The target is a putative toxin-antitoxin system toxin component of the PIN family, from Flavobacteriaceae, or possibly one domain of it.

Target sequence: MKKEKIILDTNLWISFIISDKLKSLDIILKENNVKFLYSSHLLEEIDNVIRRPKFKKYFSESNWYLLIELFTTYGIQIDVVSNLAICRDSKDNFLLNLAIDGKADFLITGDNDLLVLEKIENTRIVTFSDYINNKPIK

Starting minibinder sequence: MKLEEFIKHFEYFKKKAAEEGVSATLNIELLDGKILELTATLEYNGNVASRTERVDIDSPDYGANLFNALVEFLQFYKKFKKEQ

Predicted structure:
Amino acid sequence: MKKEKIILDTNLWISFIISDKLKSLDIILKENNVKFLYSSHLLEEIDNVIRRPKFKKYFSESNWYLLIELFTTYGIQIDVVSNLAICRDSKDNFLLNLAIDGKADFLITGDNDLLVLEKIENTRIVTFSDYINNKPIK
Amino acid sequence: MKLEEFIKHFEYFKKKAAEEGVSATLNIELLDGKILELTATLEYNGNVASRTERVDIDSPDYGANLFNALVEFLQFYKKFKKEQ
């Protein structure tokens, strides 16, 4: 059975961390039989945000361990070589190039600049709510 | 991720591996002042395996690459155990 390949954007990762929902994410990933794609760029963005002083209280030793376990269990690192400027001034082109090179099924984001694209190659661009409530999403 | 945090997390992993009978050791070497070479060595019942990750210390992605090296070492452990 093919595992579905998804991308969670930076803000969604942060949302799961600050809301203490990483265990809920584990359940969702297991129940939907999915893998998530990531790149060094995505990891660096997540790392940069969680080290800001206002977020430091949400980053306990247990959250680090749980994050590492999620990446170990469900993560697939993609060495992104595509460098297309699909959104002219969007800093989020790295997510689009990750989706292309990783052949993602879904790019899950709340960013309207990405959502208006609806699709890139075979990757559908959807909100988290749409992903969970309507699988597959058209 | 800072190298200090990487070492701390590897020490935690080492303790967990020991609870399953696996000896895990970490070797850290700085090559030519540029490349941090990280080698995890696993031993179980006389079976030995190693994995090396290399990280450019001047890379803007240095912290992310350290995190990924840790993930790679944990995945390496799971594969090593499964093959035993």

All structures and outcomes here are predicted by a model, and none has been measured experimentally.

The first step substitutes Pro60→Met in a binder loop, and the design scores level with the start. Both side chains only graze target Glu44, so methionine adds little. The starting design remains the current lead.

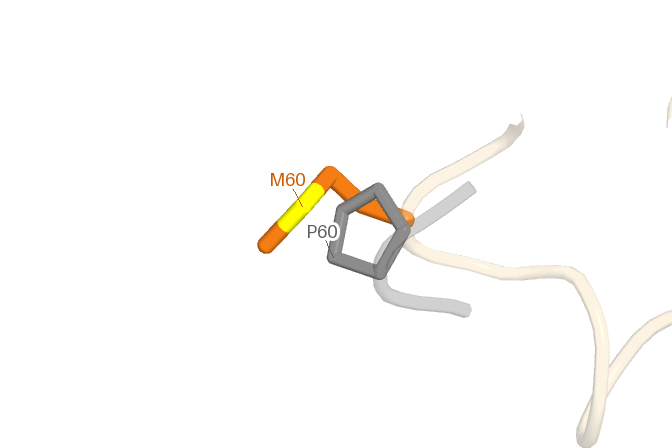
Pro60→Met, with no target residue near enough to draw; close-ups show old side chains in gray, new ones in orange and target residues in blue. Throughout, dashed lines are the polar contacts of just the one model drawn; the text follows the consensus of the predictions, so the two can differ.

Lys8→Val, in the binder's first helix, scores below the current lead. Lysine forms a salt bridge with target Glu61, which a short, uncharged valine cannot do. That loss may be the cause, although the variant gives no reliable complex to inspect. Lys8 stays.

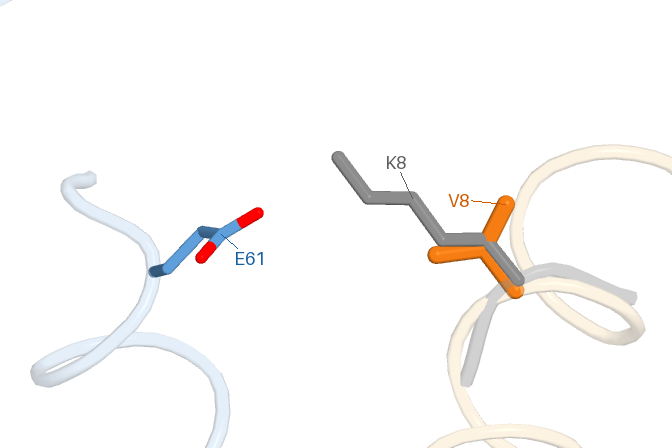
Lys8→Val beside target Glu61.

Gly63→Thr and Ala64→Glu, both in the binder's second helix, together score below the current lead. Gly63 skims target Glu44, while Ala64 nestles against target Ser40, Leu43 and Glu44 and hydrogen-bonds to Glu44 through its backbone. The variant's placement is uncertain, but crowding or repulsion between acids could be responsible. Neither substitution is kept.

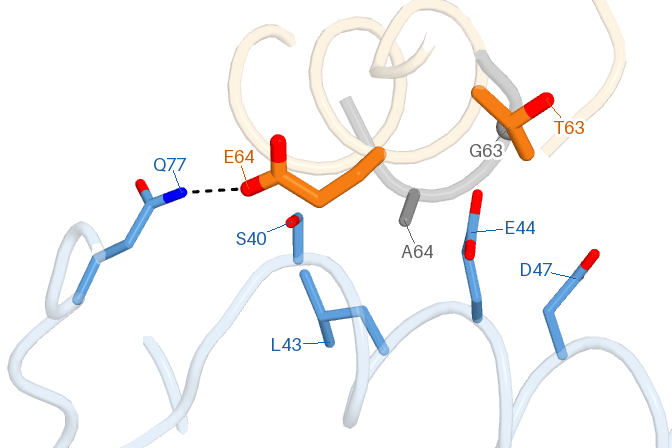
Ala64→Glu and Gly63→Thr, with target Ser40, Leu43, Glu44 and Asp47.

With Asp61→Tyr in the binder loop, the design scores far above the current lead and replaces it. Aspartate hydrogen-bonds to target Ser40 but puts a negative charge near target Glu44. Tyrosine lies against target Ser40, His41 and Glu44, while binder Asn65 now supplies a hydrogen bond to Ser40. The gain probably combines relief of repulsion with a broader contact surface.

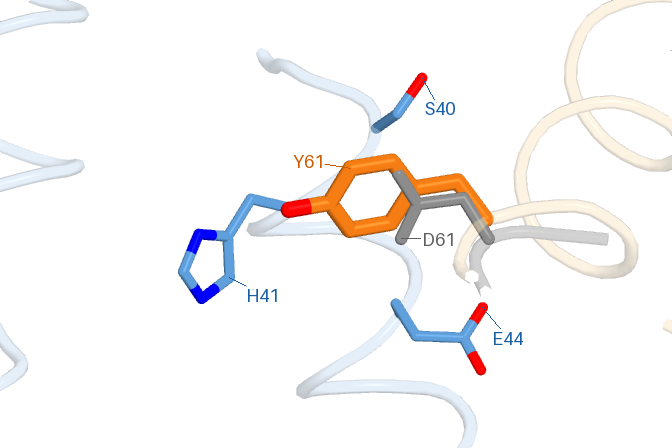
Asp61→Tyr, with target Ser40, His41 and Glu44.

The next step combines Met1→Arg at the binder's N-terminus with Phe67→Tyr, Asn68→Ser and Leu70→Ile in the second helix. It scores far below the current lead and is discarded. Phe67 sits in a hydrophobic patch formed by target Leu43, Trp64, Ile68 and Phe71. Tyrosine retains only Trp64 of these, and hydrogen-bonds to target Asp47 and Arg51. Arg1 loses methionine's backbone hydrogen bond to target Asp47, Ser68 loses the bond to target Tyr38, and Ile70 loosens against target Ile68. No single substitution can be blamed.

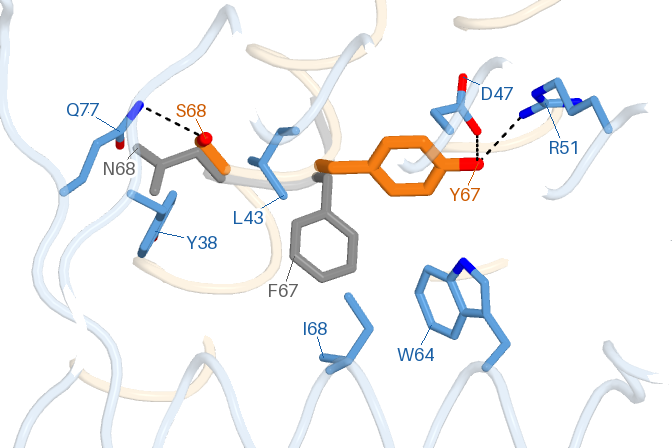
Phe67→Tyr and Asn68→Ser, with target Tyr38, Leu43, Asp47, Arg51, Trp64, Ile68 and Gln77.

Phe67→Gly alone also scores far below the current lead. No dependable arrangement emerges, but glycine has nothing with which to cover the target's hydrophobic patch, and it tends to destabilize helices. Phenylalanine is retained.

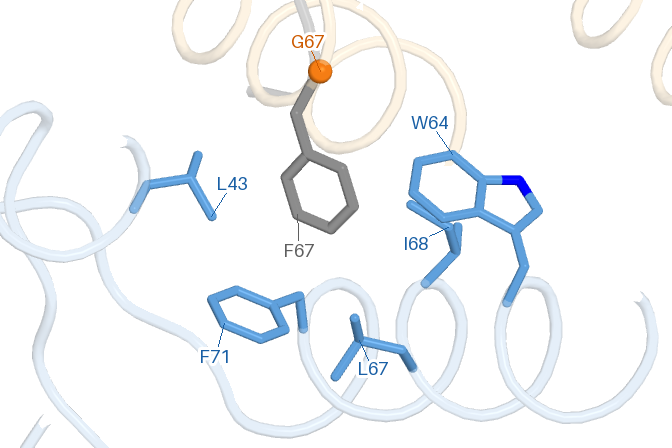
Phe67→Gly, with target Leu43, Trp64, Leu67, Ile68 and Phe71.

Ala64→Leu puts the score far below the current lead, so alanine stays. The model cannot place this binder with confidence. Because alanine already lies close against target Ser40, Leu43 and Glu44, there is probably no room for leucine.

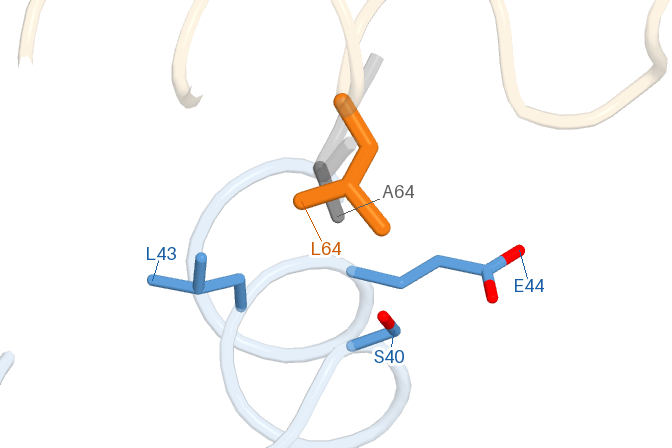
Ala64→Leu, with target Ser40, Leu43 and Glu44.

Phe67→Leu scores below the current lead and is dropped. Leucine still meets target Leu43, Trp64 and Ile68 but no longer reaches Phe71. The binder's first helix gains some contacts and loses others, including the salt bridge from its Glu5 to target Arg51. The patch appears to need the reach of a phenyl ring as well as its hydrophobicity.

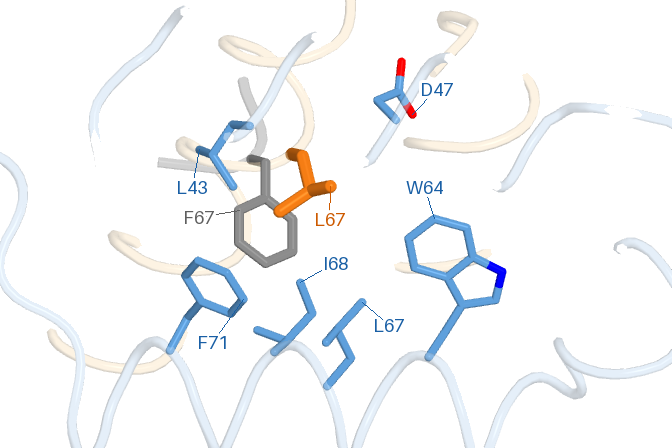
Phe67→Leu, with target Leu43, Trp64, Ile68 and Phe71.

Removing the loop tyrosine's hydroxyl by Tyr61→Phe gives a score below the current lead. The ring touches the same target residues, Ser40, His41 and Glu44, so local contacts do not explain the drop. Farther away, hydrogen bonds from binder Asn68 to target Gln77 and from binder Lys78 to target Thr73 disappear. Tyrosine stays.

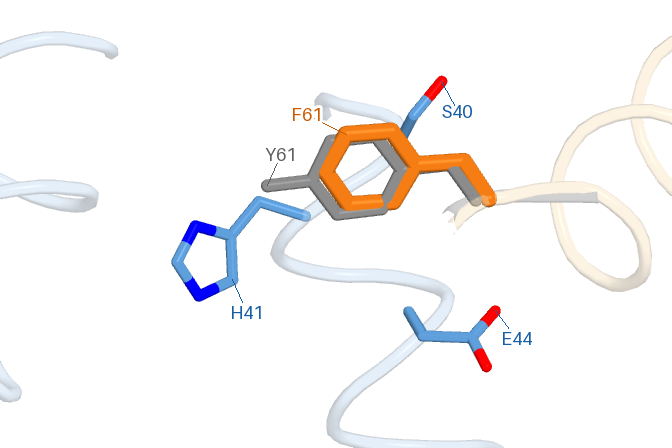
Tyr61→Phe, with target Ser40, His41 and Glu44.

Gln75→Arg, in the second helix, scores above the current lead and is carried forward. Glutamine rests on target Thr72 and hydrogen-bonds to its backbone. Arginine keeps both contacts and also bonds to the backbone of target Phe71 and Gly75. A target helix ends here, and arginine's long reach and multiple donors probably suit the carbonyl oxygens exposed at such an end.

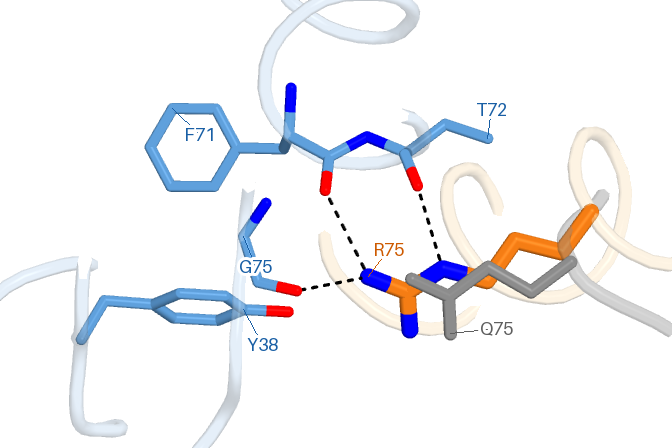
Gln75→Arg, with target Tyr38, Phe71, Thr72 and Gly75.

Pairing Tyr12→Lys in the first helix with Tyr61→Asp in the loop scores far below the current lead. Lys12 makes a salt bridge with target Glu61 but gives up the ring's contacts with target Ser62 and Tyr65. Binder Asp61 touches only target Ser40, losing His41 and Glu44. Reversing the earlier gain at position 61 probably accounts for at least part of the fall, and both tyrosines stay.

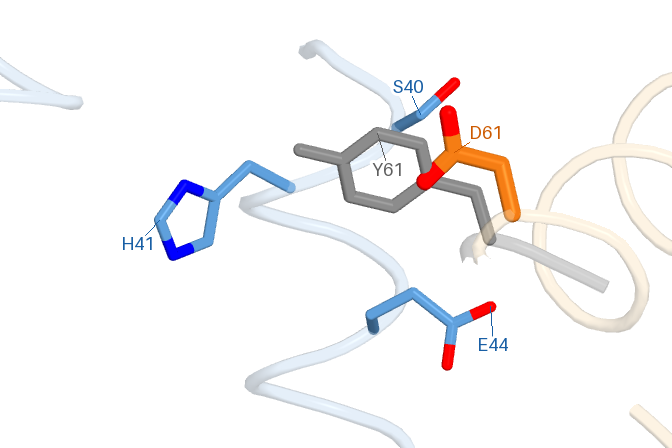
Tyr61→Asp, with target Ser40, His41 and Glu44.

Lys2→Asp near the N-terminus and His9→Phe in the first helix jointly score below the current lead. Asp2 turns a faint contact with target Arg51 into a salt bridge. Phe9 lies on target Trp64 as histidine does, but cannot keep its hydrogen bond to target Glu61. That loss may outweigh the new charge pair, though the effects are not separated. The pair is rejected.

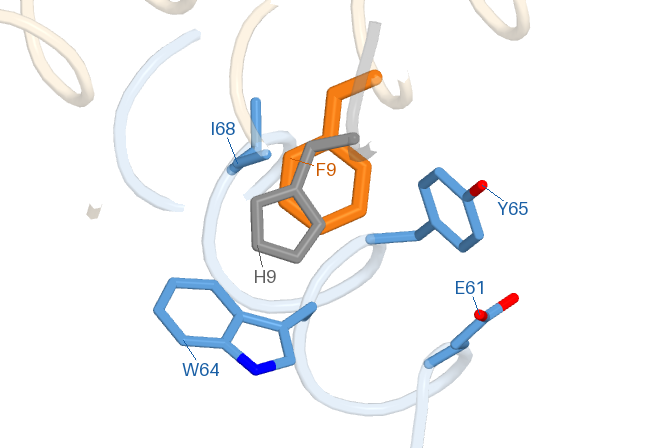
His9→Phe, with target Glu61, Trp64, Tyr65 and Ile68.

Pro60→Glu with Ala64→Gly scores above the current lead and takes its place. Position 60 still only brushes target Glu44. Gly64 sheds alanine's side-chain contacts but keeps the backbone hydrogen bond to Glu44. Three more hydrogen bonds appear: binder Gly63 to target Glu44, binder Tyr61 to target His41, and binder Asn65 to target Ser40. Glycine may let the helix settle closer, consistent with the poor showing of larger residues here, but replacing proline could also contribute.

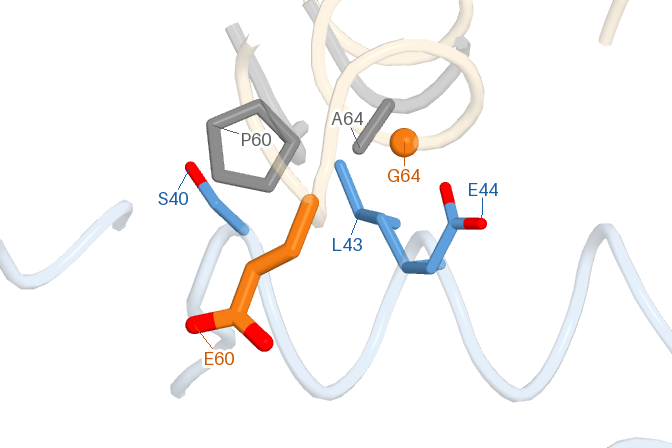
Ala64→Gly and Pro60→Glu, with target Ser40, Leu43 and Glu44.

In the second helix, Glu72→Asp and Leu74→Phe score below the current lead and are set aside. The shorter acid loses a marginal contact with target Tyr38 and Gln77, while Phe74 meets the same target residues as leucine: Tyr65, Ile68, Glu69 and Thr72. Binder Phe13 loses contact with target Tyr65, and binder Val71 loses a backbone hydrogen bond to target Thr72. The bulkier ring may disturb its neighbors, but it is not tested alone.

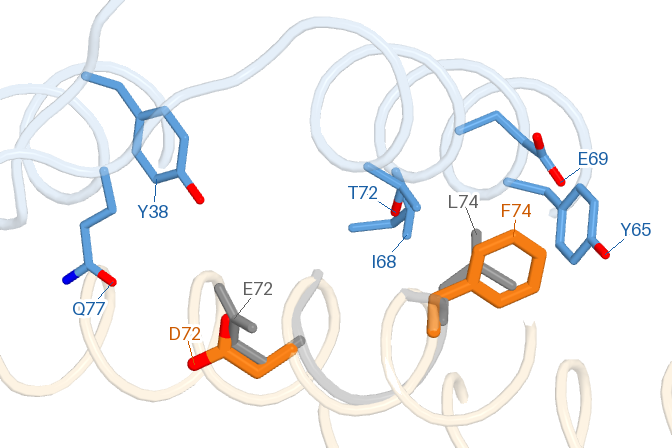
Leu74→Phe and Glu72→Asp, with target Tyr38, Tyr65, Ile68, Glu69, Thr72 and Gln77.

Arg51→Thr, in the binder's third strand, scores about even with the current lead and is not adopted. Neither residue makes lasting contact with the target, which fits the indifferent result.

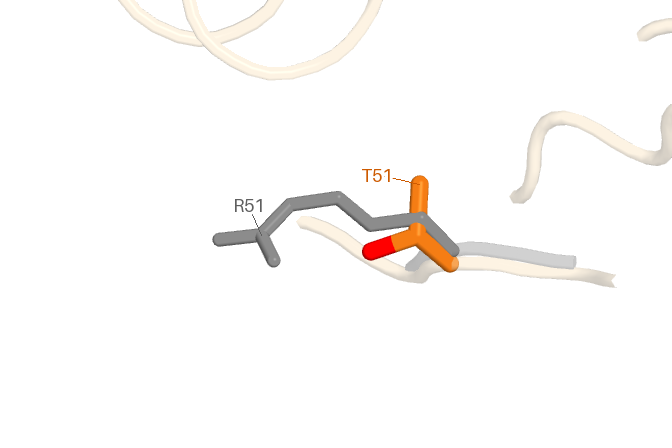
Binder Arg51→Thr, with no target residue near enough to draw.

Lys2→Glu likewise leaves the score essentially unchanged, and lysine stays. Reversing the charge might seem to suit target Arg51, but both side chains make only glancing contact with it.

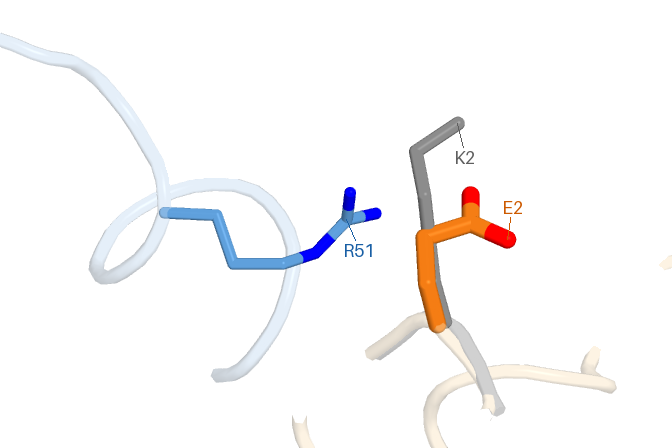
Lys2→Glu beside target Arg51.

Another step joins Glu5→Gln in the first helix with Asn68→Asp, Arg75→Met and Lys78→Arg in the second. The set scores below the current lead and is dropped. Position 5 stays at the fringe of target Arg51. Asp68 keeps the hydrogen bond to target Tyr38 but loses the one to Gln77. Met75 forfeits all three of arginine's bonds to the target backbone, and Arg78 trades a salt bridge with target Glu69 for a hydrogen bond to target Thr73. The combined loss of polar contacts is a plausible cause.

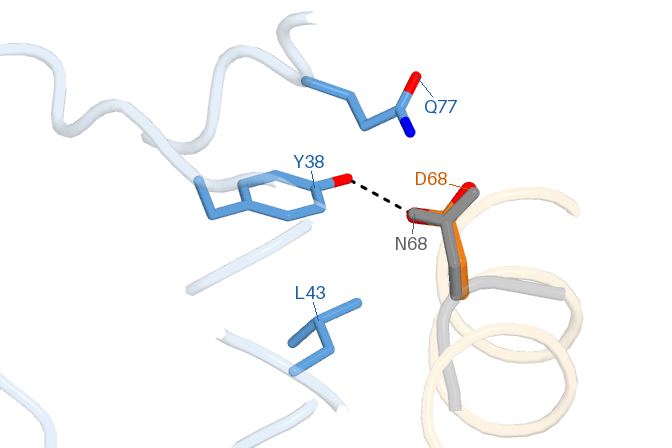
Asn68→Asp, with target Tyr38, Leu43 and Gln77.

Tyr12→Phe and Phe13→Met in the first helix, with Asn65→Asp and Leu74→Gln in the second, score above the current lead, and all four are kept. Phe12 still covers target Glu61, Ser62 and Tyr65, Met13 still touches Tyr65, and Asp65 preserves the hydrogen bond to target Ser40. Gln74 stays against target Ile68, Glu69 and Thr72 while adding hydrogen bonds to target Tyr65 and Glu69. Binder Leu70 also gains contact with target Trp64, and binder Arg75 bonds to target Tyr38. Glutamine's amide seems well suited to this partly polar rim, but credit belongs to the group.

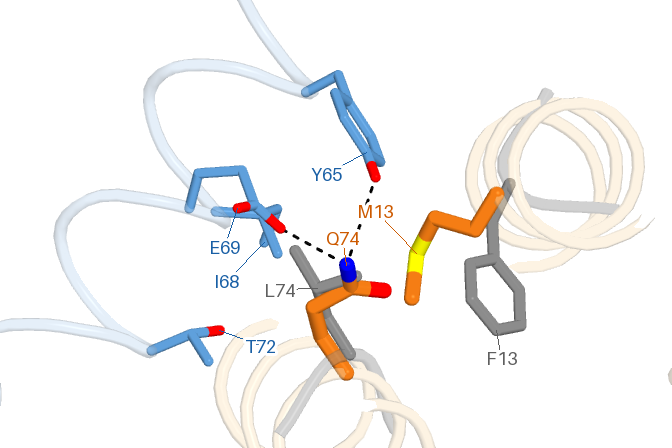
Leu74→Gln and Phe13→Met, with target Tyr65, Ile68, Glu69 and Thr72.

This design is the best overall. It scores far above the start, and its interface is predicted with confidence.

Final minibinder sequence: MKLEEFIKHFEFMKKKAAEEGVSATLNIELLDGKILELTATLEYNGNVASRTERVDIDSEYYGGDLFNALVEFQRFYKKFKKEQ

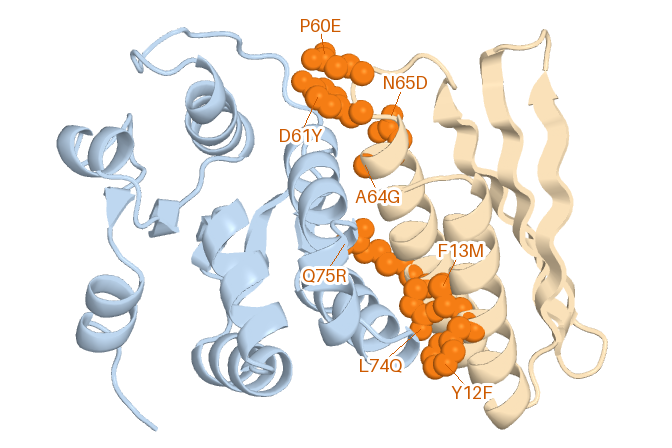
The final complex, with the target in pale blue, the binder in pale orange and side chains that differ from the start as orange spheres.

The predictions favor a binder that covers the target's Leu43, Trp64, Ile68 and Phe71 with phenylalanine at position 67, supported by hydrophobic residues at 70 and 71. Near target Ser40, His41 and Glu44, they favor tyrosine at binder position 61 and very small residues at 63 and 64, whose backbones can bond to Glu44. Arginine at binder position 75 suits the target's backbone around Thr72, and lysine at 8 complements target Glu61. With less direct evidence, the preferred designs also have histidine at 9, an aromatic ring at 12, amides at 68 and 74, and lysine at 78 facing target Glu69.

The predictions disfavor bulk at binder position 64, a smaller side chain at 67, aspartate at 61, and loss of the lysine at 8. Single substitutions at the peripheral binder positions 2, 51 and 60 make little predicted difference.